# Side-chain swaps in a minibinder against a Pseudomonas tail assembly chaperone

The target was a tail assembly chaperone from Pseudomonas, or possibly one domain of it.

Target sequence: MAKVSNTHSKTPIGLPDGSVVPPGGTIDVPQWVDYSNRQNLAFYVETGVLVVEGGEPVELSKEELFAKMKALGIEAGKNSSLKSLRERLAEAEEKAKADIIAKLTEKGVDVGNDVTLEELEAELAKHP

Starting binder sequence: SLKERIREAALSLAIYVGKLAEQREKGRPAEVILRELARGVAKELRGEPRLKRIFLDALREAAEEMRDKADYRKARRIAKKGWRKILALQ

Predicted complex (target, then binder):
Amino acid sequence: MAKVSNTHSKTPIGLPDGSVVPPGGTIDVPQWVDYSNRQNLAFYVETGVLVVEGGEPVELSKEELFAKMKALGIEAGKNSSLKSLRERLAEAEEKAKADIIAKLTEKGVDVGNDVTLEELEAELAKHP
Amino acid sequence: SLKERIREAALSLAIYVGKLAEQREKGRPAEVILRELARGVAKELRGEPRLKRIFLDALREAAEEMRDKADYRKARRIAKKGWRKILALQ
């Protein structure tokens, strides 16, 4: 997921799917990876008209993906594809979130739907 | 503030150059695109003759460089040159 900001105060910027980044505004663009190779959009990013923030950890190197998977206790072969590593990491992170949410719920703590694993770990630490 | 106005001018220049490249990519003749965009610059920058000249020089260069086809590398170079000129007005 990418957040795309239009830094100009007057001119909207249209995207290939028909959506519009309003002047001074930011929208979520789930398919930004599909658009990022379009030369006009690359030009607007390079010149600062559009600012792209966040995104998937899909741009992590294999070493970074291996490190994150190891921290979650997951083994992966060195020949695993980037796609396979990303999919397995995403599953592991969702499972870790679900486990922490279950523990917090057991303690009577309600958490939102859009929390990160780090936020959940921090909240759990408050309730030993 | 003066910093914000410079940044806004630089972003606006980038948009004008980008629009020229986009319309050329769609097959419009460069001279037609230049004439239309120059009209917009004259309206938008009424009362700012030095800034207007920078925008018009950039658009003329872009139209000449893209007479045969759109070229976003040239668009980037032209936009960066214009930003330096805008900064130099200060």
């Amino acid at each position: 997921m990418a957040k795309v900001s239009n830094t100009h105060s007057k001119t909207p910027i249209g995207l290939p799917d028909g959506s519009v980044v309003p002047p001074g505004g930011t929208i979520d663009v789930p398919q930004w990876v599909d658009y990022s190779n379009r030369q006009n959009l690359a030009f607007y990013v390079e010149t600062g008209v559009l600012v792209v923030e966040g995104g998937e950890p899909v741009e992590l190197s294999k070493e970074e993906l291996f490190a994150k998977m190891k921290a979650l206790g997951i083994e992966a072969g060195k020949n695993s594809s980037l796609k396979s590593l990303r999919e397995r990491l995403a599953e592991a992170e969702e499972k870790a979130k679900a486990d922490i949410i279950a523990k917090l719920t057991e303690k009577g703590v309600d958490v939102g739907n859009d929390v990160t694993l780090e936020e959940l770990e921090a909240e759990l630490a408050k309730h030993p | 503030s003066l910093k914000e106005r410079i940044r806004e001018a630089a972003l606006s220049l980038a948009i004008y150059v980008g629009k020229l490249a986009e319309q050329r990519e769609k097959g419009r003749p460069a001279e037609v695109i230049l004439r239309e965009l120059a009209r917009g610059v004259a309206k938008e920058l009424r009362g700012e003759p030095r800034l207007k000249r920078i925008f018009l020089d950039a658009l003329r260069e872009a139209a000449e460089e893209m007479r045969d086809k759109a070229d976003y590398r040239k668009a980037r170079r032209i936009a960066k040159k214009g930003w330096r000129k805008i900064l130099a007005l200060q």

All structures and binding effects described here were computational predictions, with no experimental measurements behind them.

## Step 1: R76A

R76A, in binder helix 4, left predicted affinity essentially unchanged. Alanine kept the contact with target Phe43 but gave up arginine's salt bridge to target Glu46. Binder Lys80 took over that pairing, which may have compensated. The starting binder remained the parent sequence, the best design so far and the basis for the next step.

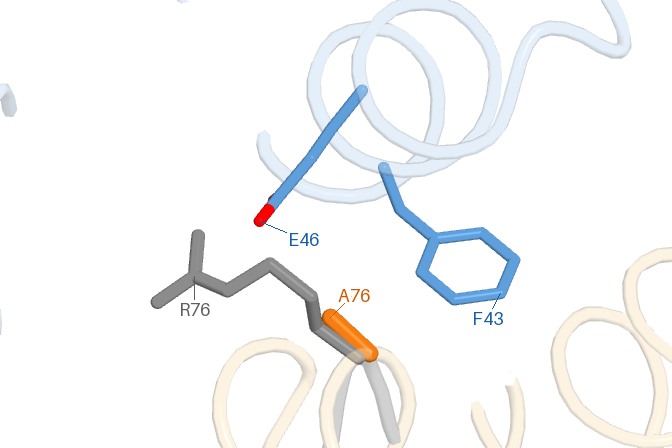
R76A beside target Phe43 and Glu46, with the old side chain gray, the new one orange and target residues blue. The close-ups each come from a single predicted structure, whose polar contacts are dashed; only those that persist from model to model count as bonds in the text.

## Step 2: L11A+S12P

L11A+S12P, in helix 1, was predicted to destabilize the complex greatly and was discarded. Binder Leu11 had lain against target Thr7, His8, Gly48 and Val49, and Ser12 against His8. The variant could not be placed reliably, so either lost hydrophobic bulk or helix distortion by proline could have been responsible.

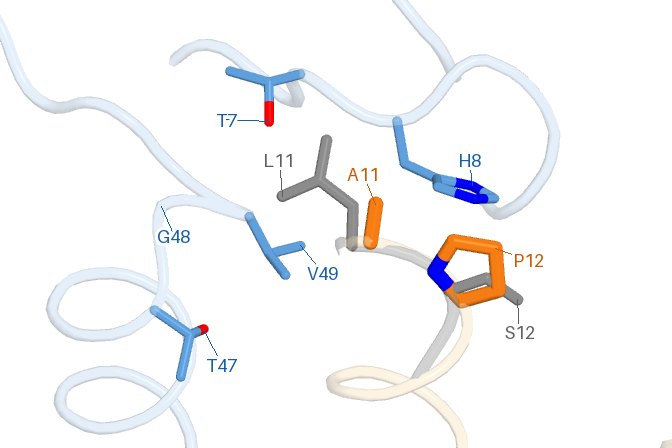
L11A+S12P overlaid on the parent pose near target Thr7, His8, Gly48 and Val49.

## Step 3: A75Y

With A75Y, predicted affinity was lower. Binder Ala75, in helix 4, had rested against target Phe43. No dependable binding geometry emerged for tyrosine, whose ring may have been too large for the space. Alanine stayed.

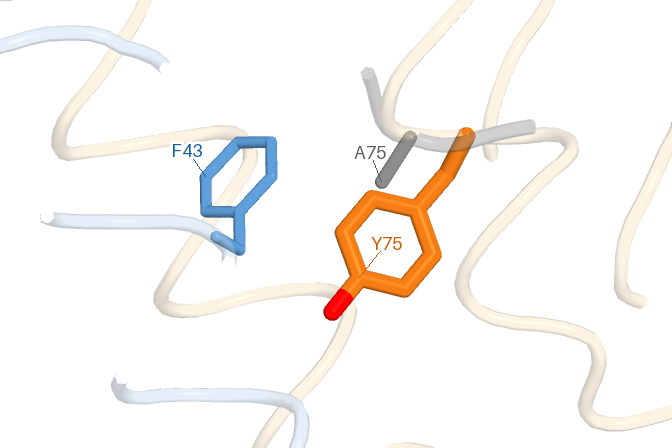
A75Y overlaid on the parent pose at target Phe43.

## Step 4: R76M

R76M was predicted to stabilize the complex and entered the parent sequence. Methionine gave up the salt bridge but still touched target Phe43 and Glu46 and also reached Thr47, while binder Ala79 drew back from Phe43. Since alanine had been neutral here, the gain probably came from added nonpolar coverage rather than removal of the charge.

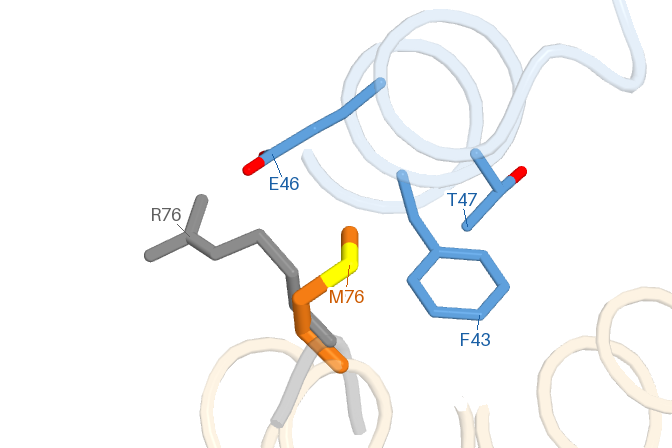
R76M with target Phe43, Glu46 and Thr47.

## Step 5: L11Q+K19I

The L11Q+K19I variant was less likely to bind, by the model, and was dropped. Binder Gln11 hydrogen-bonded to target Thr7 but lost leucine's contacts with His8 and Val49. Position 19, also in helix 1, only grazed the target before and after. Lost packing at position 11 was therefore the likelier cause, though it was not isolated.

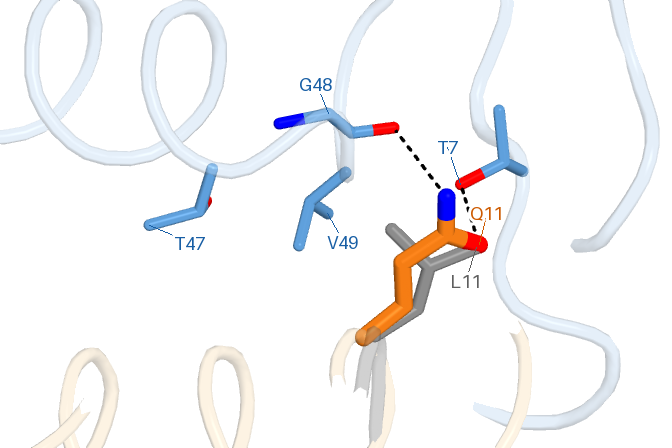
L11Q near target Thr7, Thr47, Gly48 and Val49.

## Step 6: E8V+A14R

Predicted affinity was far lower for E8V+A14R, and neither helix 1 swap was kept. Binder Glu8 had hydrogen-bonded to target Ser9, and Ala14 had sat against target Thr47. The variant's placement was uncertain, leaving crowding by the long, charged arginine as only a possible explanation.

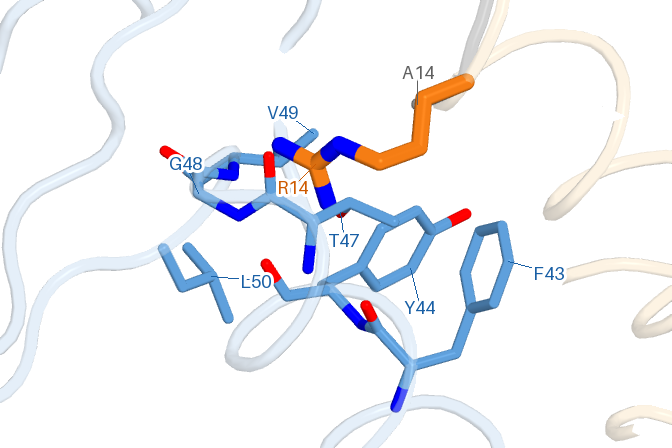
A14R overlaid on the parent pose near target Phe43, Tyr44, Thr47 and Val49.

## Step 7: W83R

W83R made no appreciable difference to predicted affinity and was not adopted. Binder Trp83, in helix 4, had leaned on target Thr47, whereas arginine made no persistent contact. Binder Ala79 regained its contact with target Phe43. The large indole ring appeared dispensable.

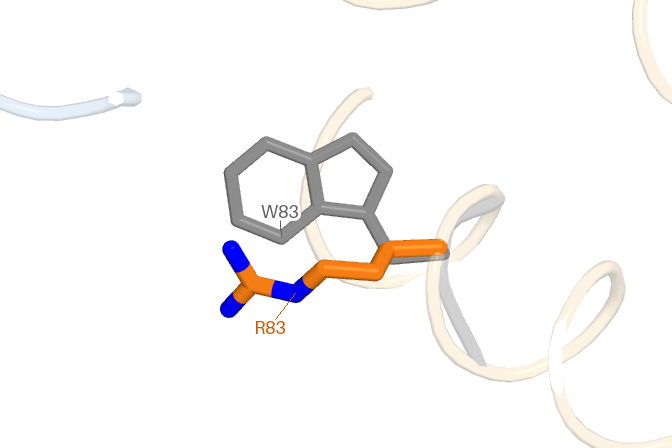
W83R, with no target residue close enough to be drawn.

## Step 8: I15S+M76H+W83Q

Together, I15S+M76H+W83Q were predicted to destabilize the complex, so the parent sequence stood. In binder helix 1, Ser15 kept target His8 but lost Thr11 and Val49. Binder His76 touched only target Glu46, and Gln83 hydrogen-bonded to the target's Thr47 backbone. Nonpolar contact lost across these sites plausibly outweighed that bond and the packing gained by other binder residues.

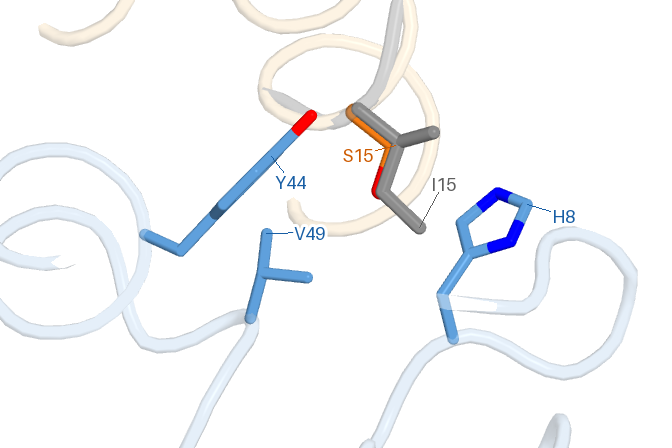
I15S near target His8, Tyr44 and Val49.

## Step 9: A79V

The A79V variant was about as likely to bind as the parent sequence, by the model. Valine, in binder helix 4, made fuller contact with target Phe43, which alanine had only brushed. This brought no evident benefit, and the swap was set aside.

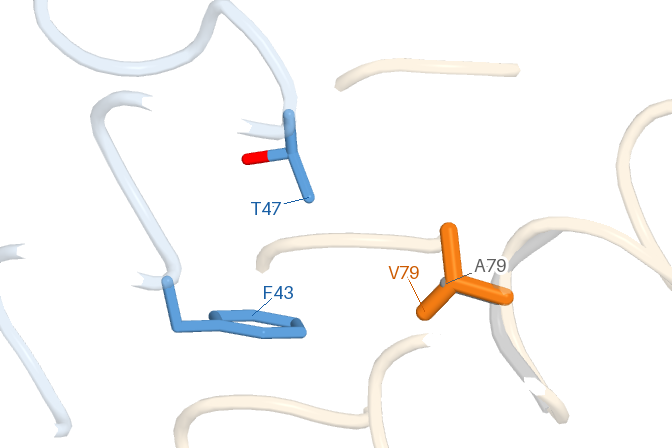
A79V beside target Phe43 and Thr47.

## Step 10: E8L+A79V+W83R

Predicted affinity was higher with E8L+A79V+W83R, which became the parent sequence. Binder Leu8 traded the hydrogen bond to target Ser9 for packing against His8 and Lys10. Binder Val79 met target Phe43, and Arg83 now lay against target Thr47 and hydrogen-bonded to its backbone. New hydrogen bonds also joined binder Arg7 to the target's Thr7 backbone and binder Ser12 to target His8. A79V and W83R had each been neutral alone, suggesting a role for Leu8 or for the combination.

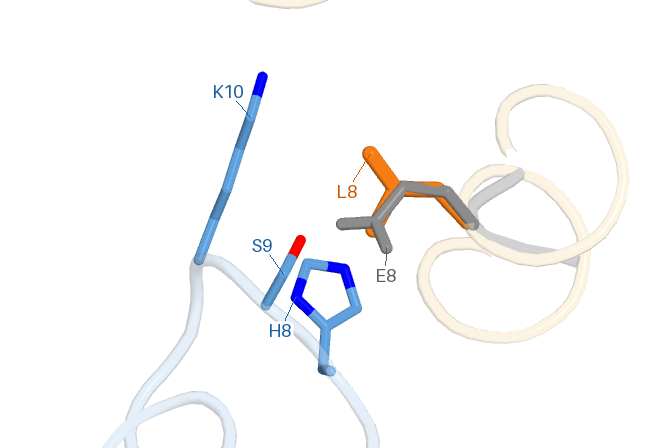
E8L beside target His8, Ser9 and Lys10.

## Step 11: I15Y

I15Y was predicted to destabilize the complex and was rejected. Tyrosine kept target His8 and hydrogen-bonded to Thr11, but lost isoleucine's hydrophobic partners, target Ile13 and Val49. The bond from binder Arg7 and some packing by Leu8 and Leu11 also disappeared, suggesting that the ring unseated this end of helix 1.

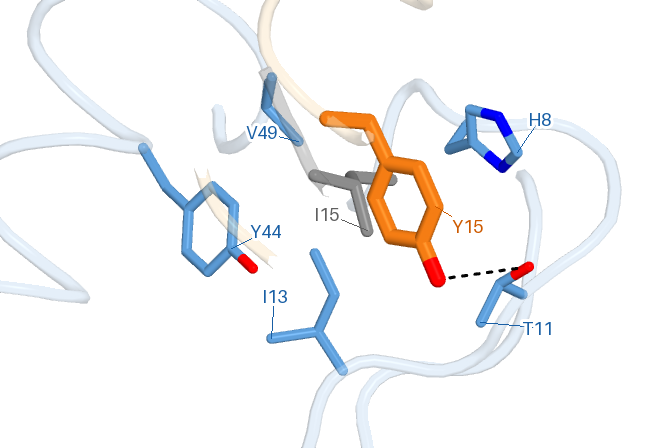
I15Y among target His8, Thr11, Ile13, Tyr44 and Val49.

## Step 12: R7W+E22R+A75L

By the model, R7W+E22R+A75L made the binder less likely to bind, and none of the swaps was retained. Binder Trp7 lost the bond to the target's Thr7 backbone, and Leu75 scarcely reached target Phe43. In binder helix 1, Arg22 gave up glutamate's hydrogen bonds to target Asn40 and Tyr44 and brought positive charge near target Arg38. Any of these could have contributed.

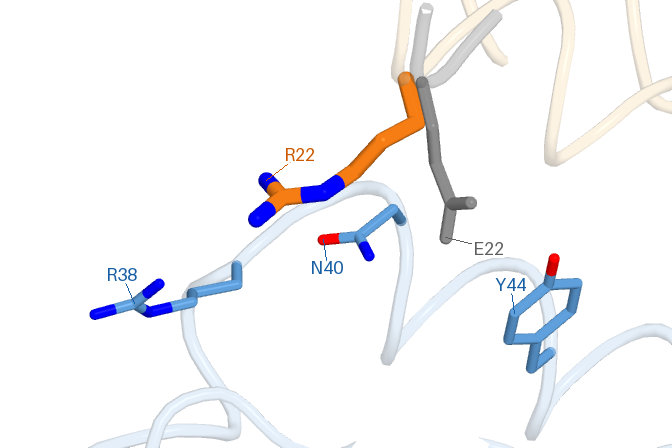
E22R near target Arg38, Asn40 and Tyr44.

## Step 13: A14Y+I15L

A14Y+I15L gave a much lower predicted affinity and was discarded. Binder Tyr14 reached target Val49 as well as Thr47, while Leu15 exchanged target Val49 for Tyr44. Binder Arg7 lost its bond, and Leu8 and Leu11 both left target His8. Extra bulk or altered branching may have shifted the helix.

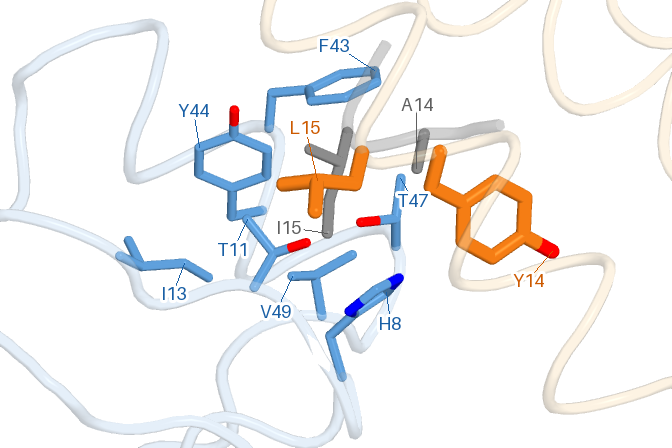
A14Y+I15L with target His8, Ile13, Tyr44, Thr47 and Val49.

## Step 14: K19E+E22Y

K19E+E22Y was predicted to stabilize the complex and was carried into the parent sequence. Binder Glu19 only skimmed target Tyr44, and Tyr22 rested against target Asn40 without glutamate's hydrogen bonds. The contacts did not explain the gain, although they showed that those bonds were not essential.

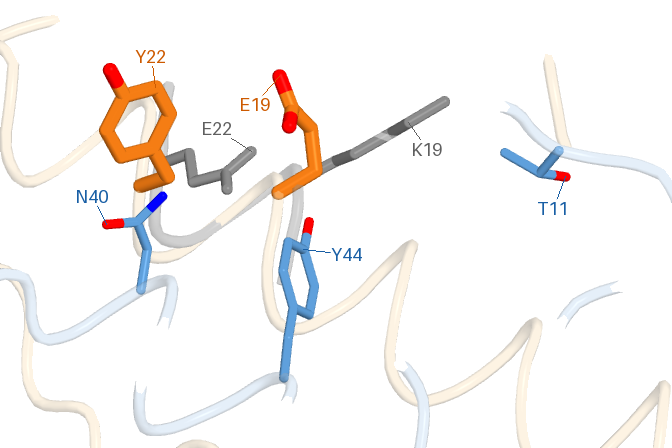
K19E+E22Y near target Thr11, Asn40 and Tyr44.

## Step 15: F55H

Predicted affinity stayed about level after F55H. This position, in binder helix 3, made no lasting target contact with either side chain, consistent with the neutral result. Phenylalanine remained.

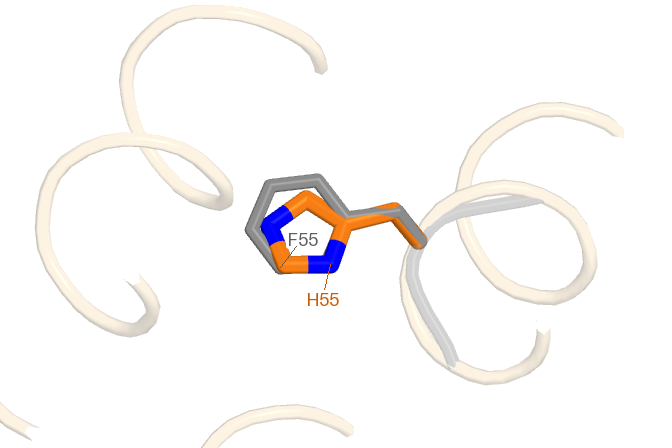
F55H, with no target residue near enough to be shown.

## Step 16: L8Y+Y72L+R83Q

The L8Y+Y72L+R83Q variant was far less likely to bind, by the model, and was not kept. Binder Tyr8 preserved leucine's contacts. In helix 4, Leu72 kept target Gln39 and Phe43 but lost Asn40, while Gln83 retained only the bond to the target's Thr47 backbone. Binder Arg7 lost its bond, and Ile15 and Met76 left target Ile13 and Thr47, respectively. A salt bridge between binder Lys80 and target Glu46 evidently did not offset this broad loosening.

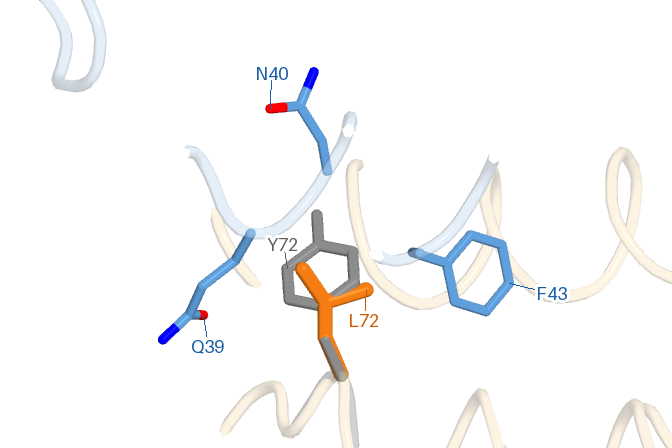
Y72L beside target Gln39, Asn40 and Phe43.

## Step 17: I15Y

On the updated parent sequence, I15Y was predicted to destabilize the complex severely and was again rejected. Tyrosine touched target His8, Thr11, Tyr44 and Val49 but lost Ile13. Although binder Glu19 gained hydrogen bonding to target Tyr44, Arg7 lost its bond and Leu8 left target His8 and Lys10. As in step 11, the ring seemed to displace the start of helix 1.

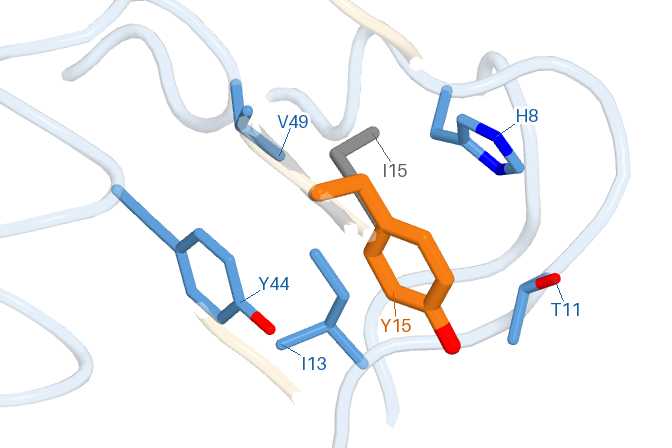
I15Y with target His8, Thr11, Ile13, Tyr44 and Val49.

## Overall design and target preferences

The best design came from step 14 and carried E8L+K19E+E22Y+R76M+A79V+W83R. Its predicted affinity was much higher than that of the starting binder, and its interface was modelled with confidence.

Final binder sequence: SLKERIRLAALSLAIYVGELAYQREKGRPAEVILRELARGVAKELRGEPRLKRIFLDALREAAEEMRDKADYRKAMRIVKKGRRKILALQ

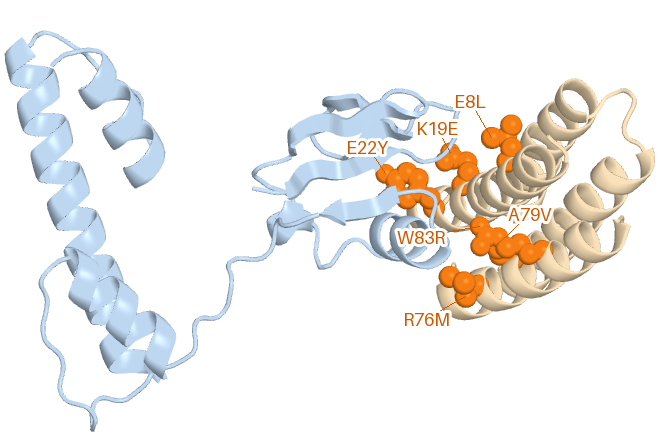
The whole final complex, with the target pale blue, the binder pale orange and side chains that differ from the start as orange spheres.

Against the target surface spanning Thr7 to Ile13 and Val49, the predictions favored aliphatic side chains from binder helix 1: Leu8, Leu11 and especially Ile15. Binder Arg7 and Ser12 added hydrogen bonds to target Thr7 and His8. Along the target helix bearing Asn40, Phe43, Glu46 and Thr47, the favored binder had tyrosines at 22 and 72, small alanines at 14 and 75, nonpolar Met76, and Arg83 reaching the Thr47 backbone. A salt bridge to target Glu46 was unnecessary.

The predictions argued against tyrosine at binder position 15 or 75. Less certainly, because these swaps came only in combinations, they disfavored bulk at 14, proline at 12, small or polar residues at 11 and 15, and positive charge near target Arg38.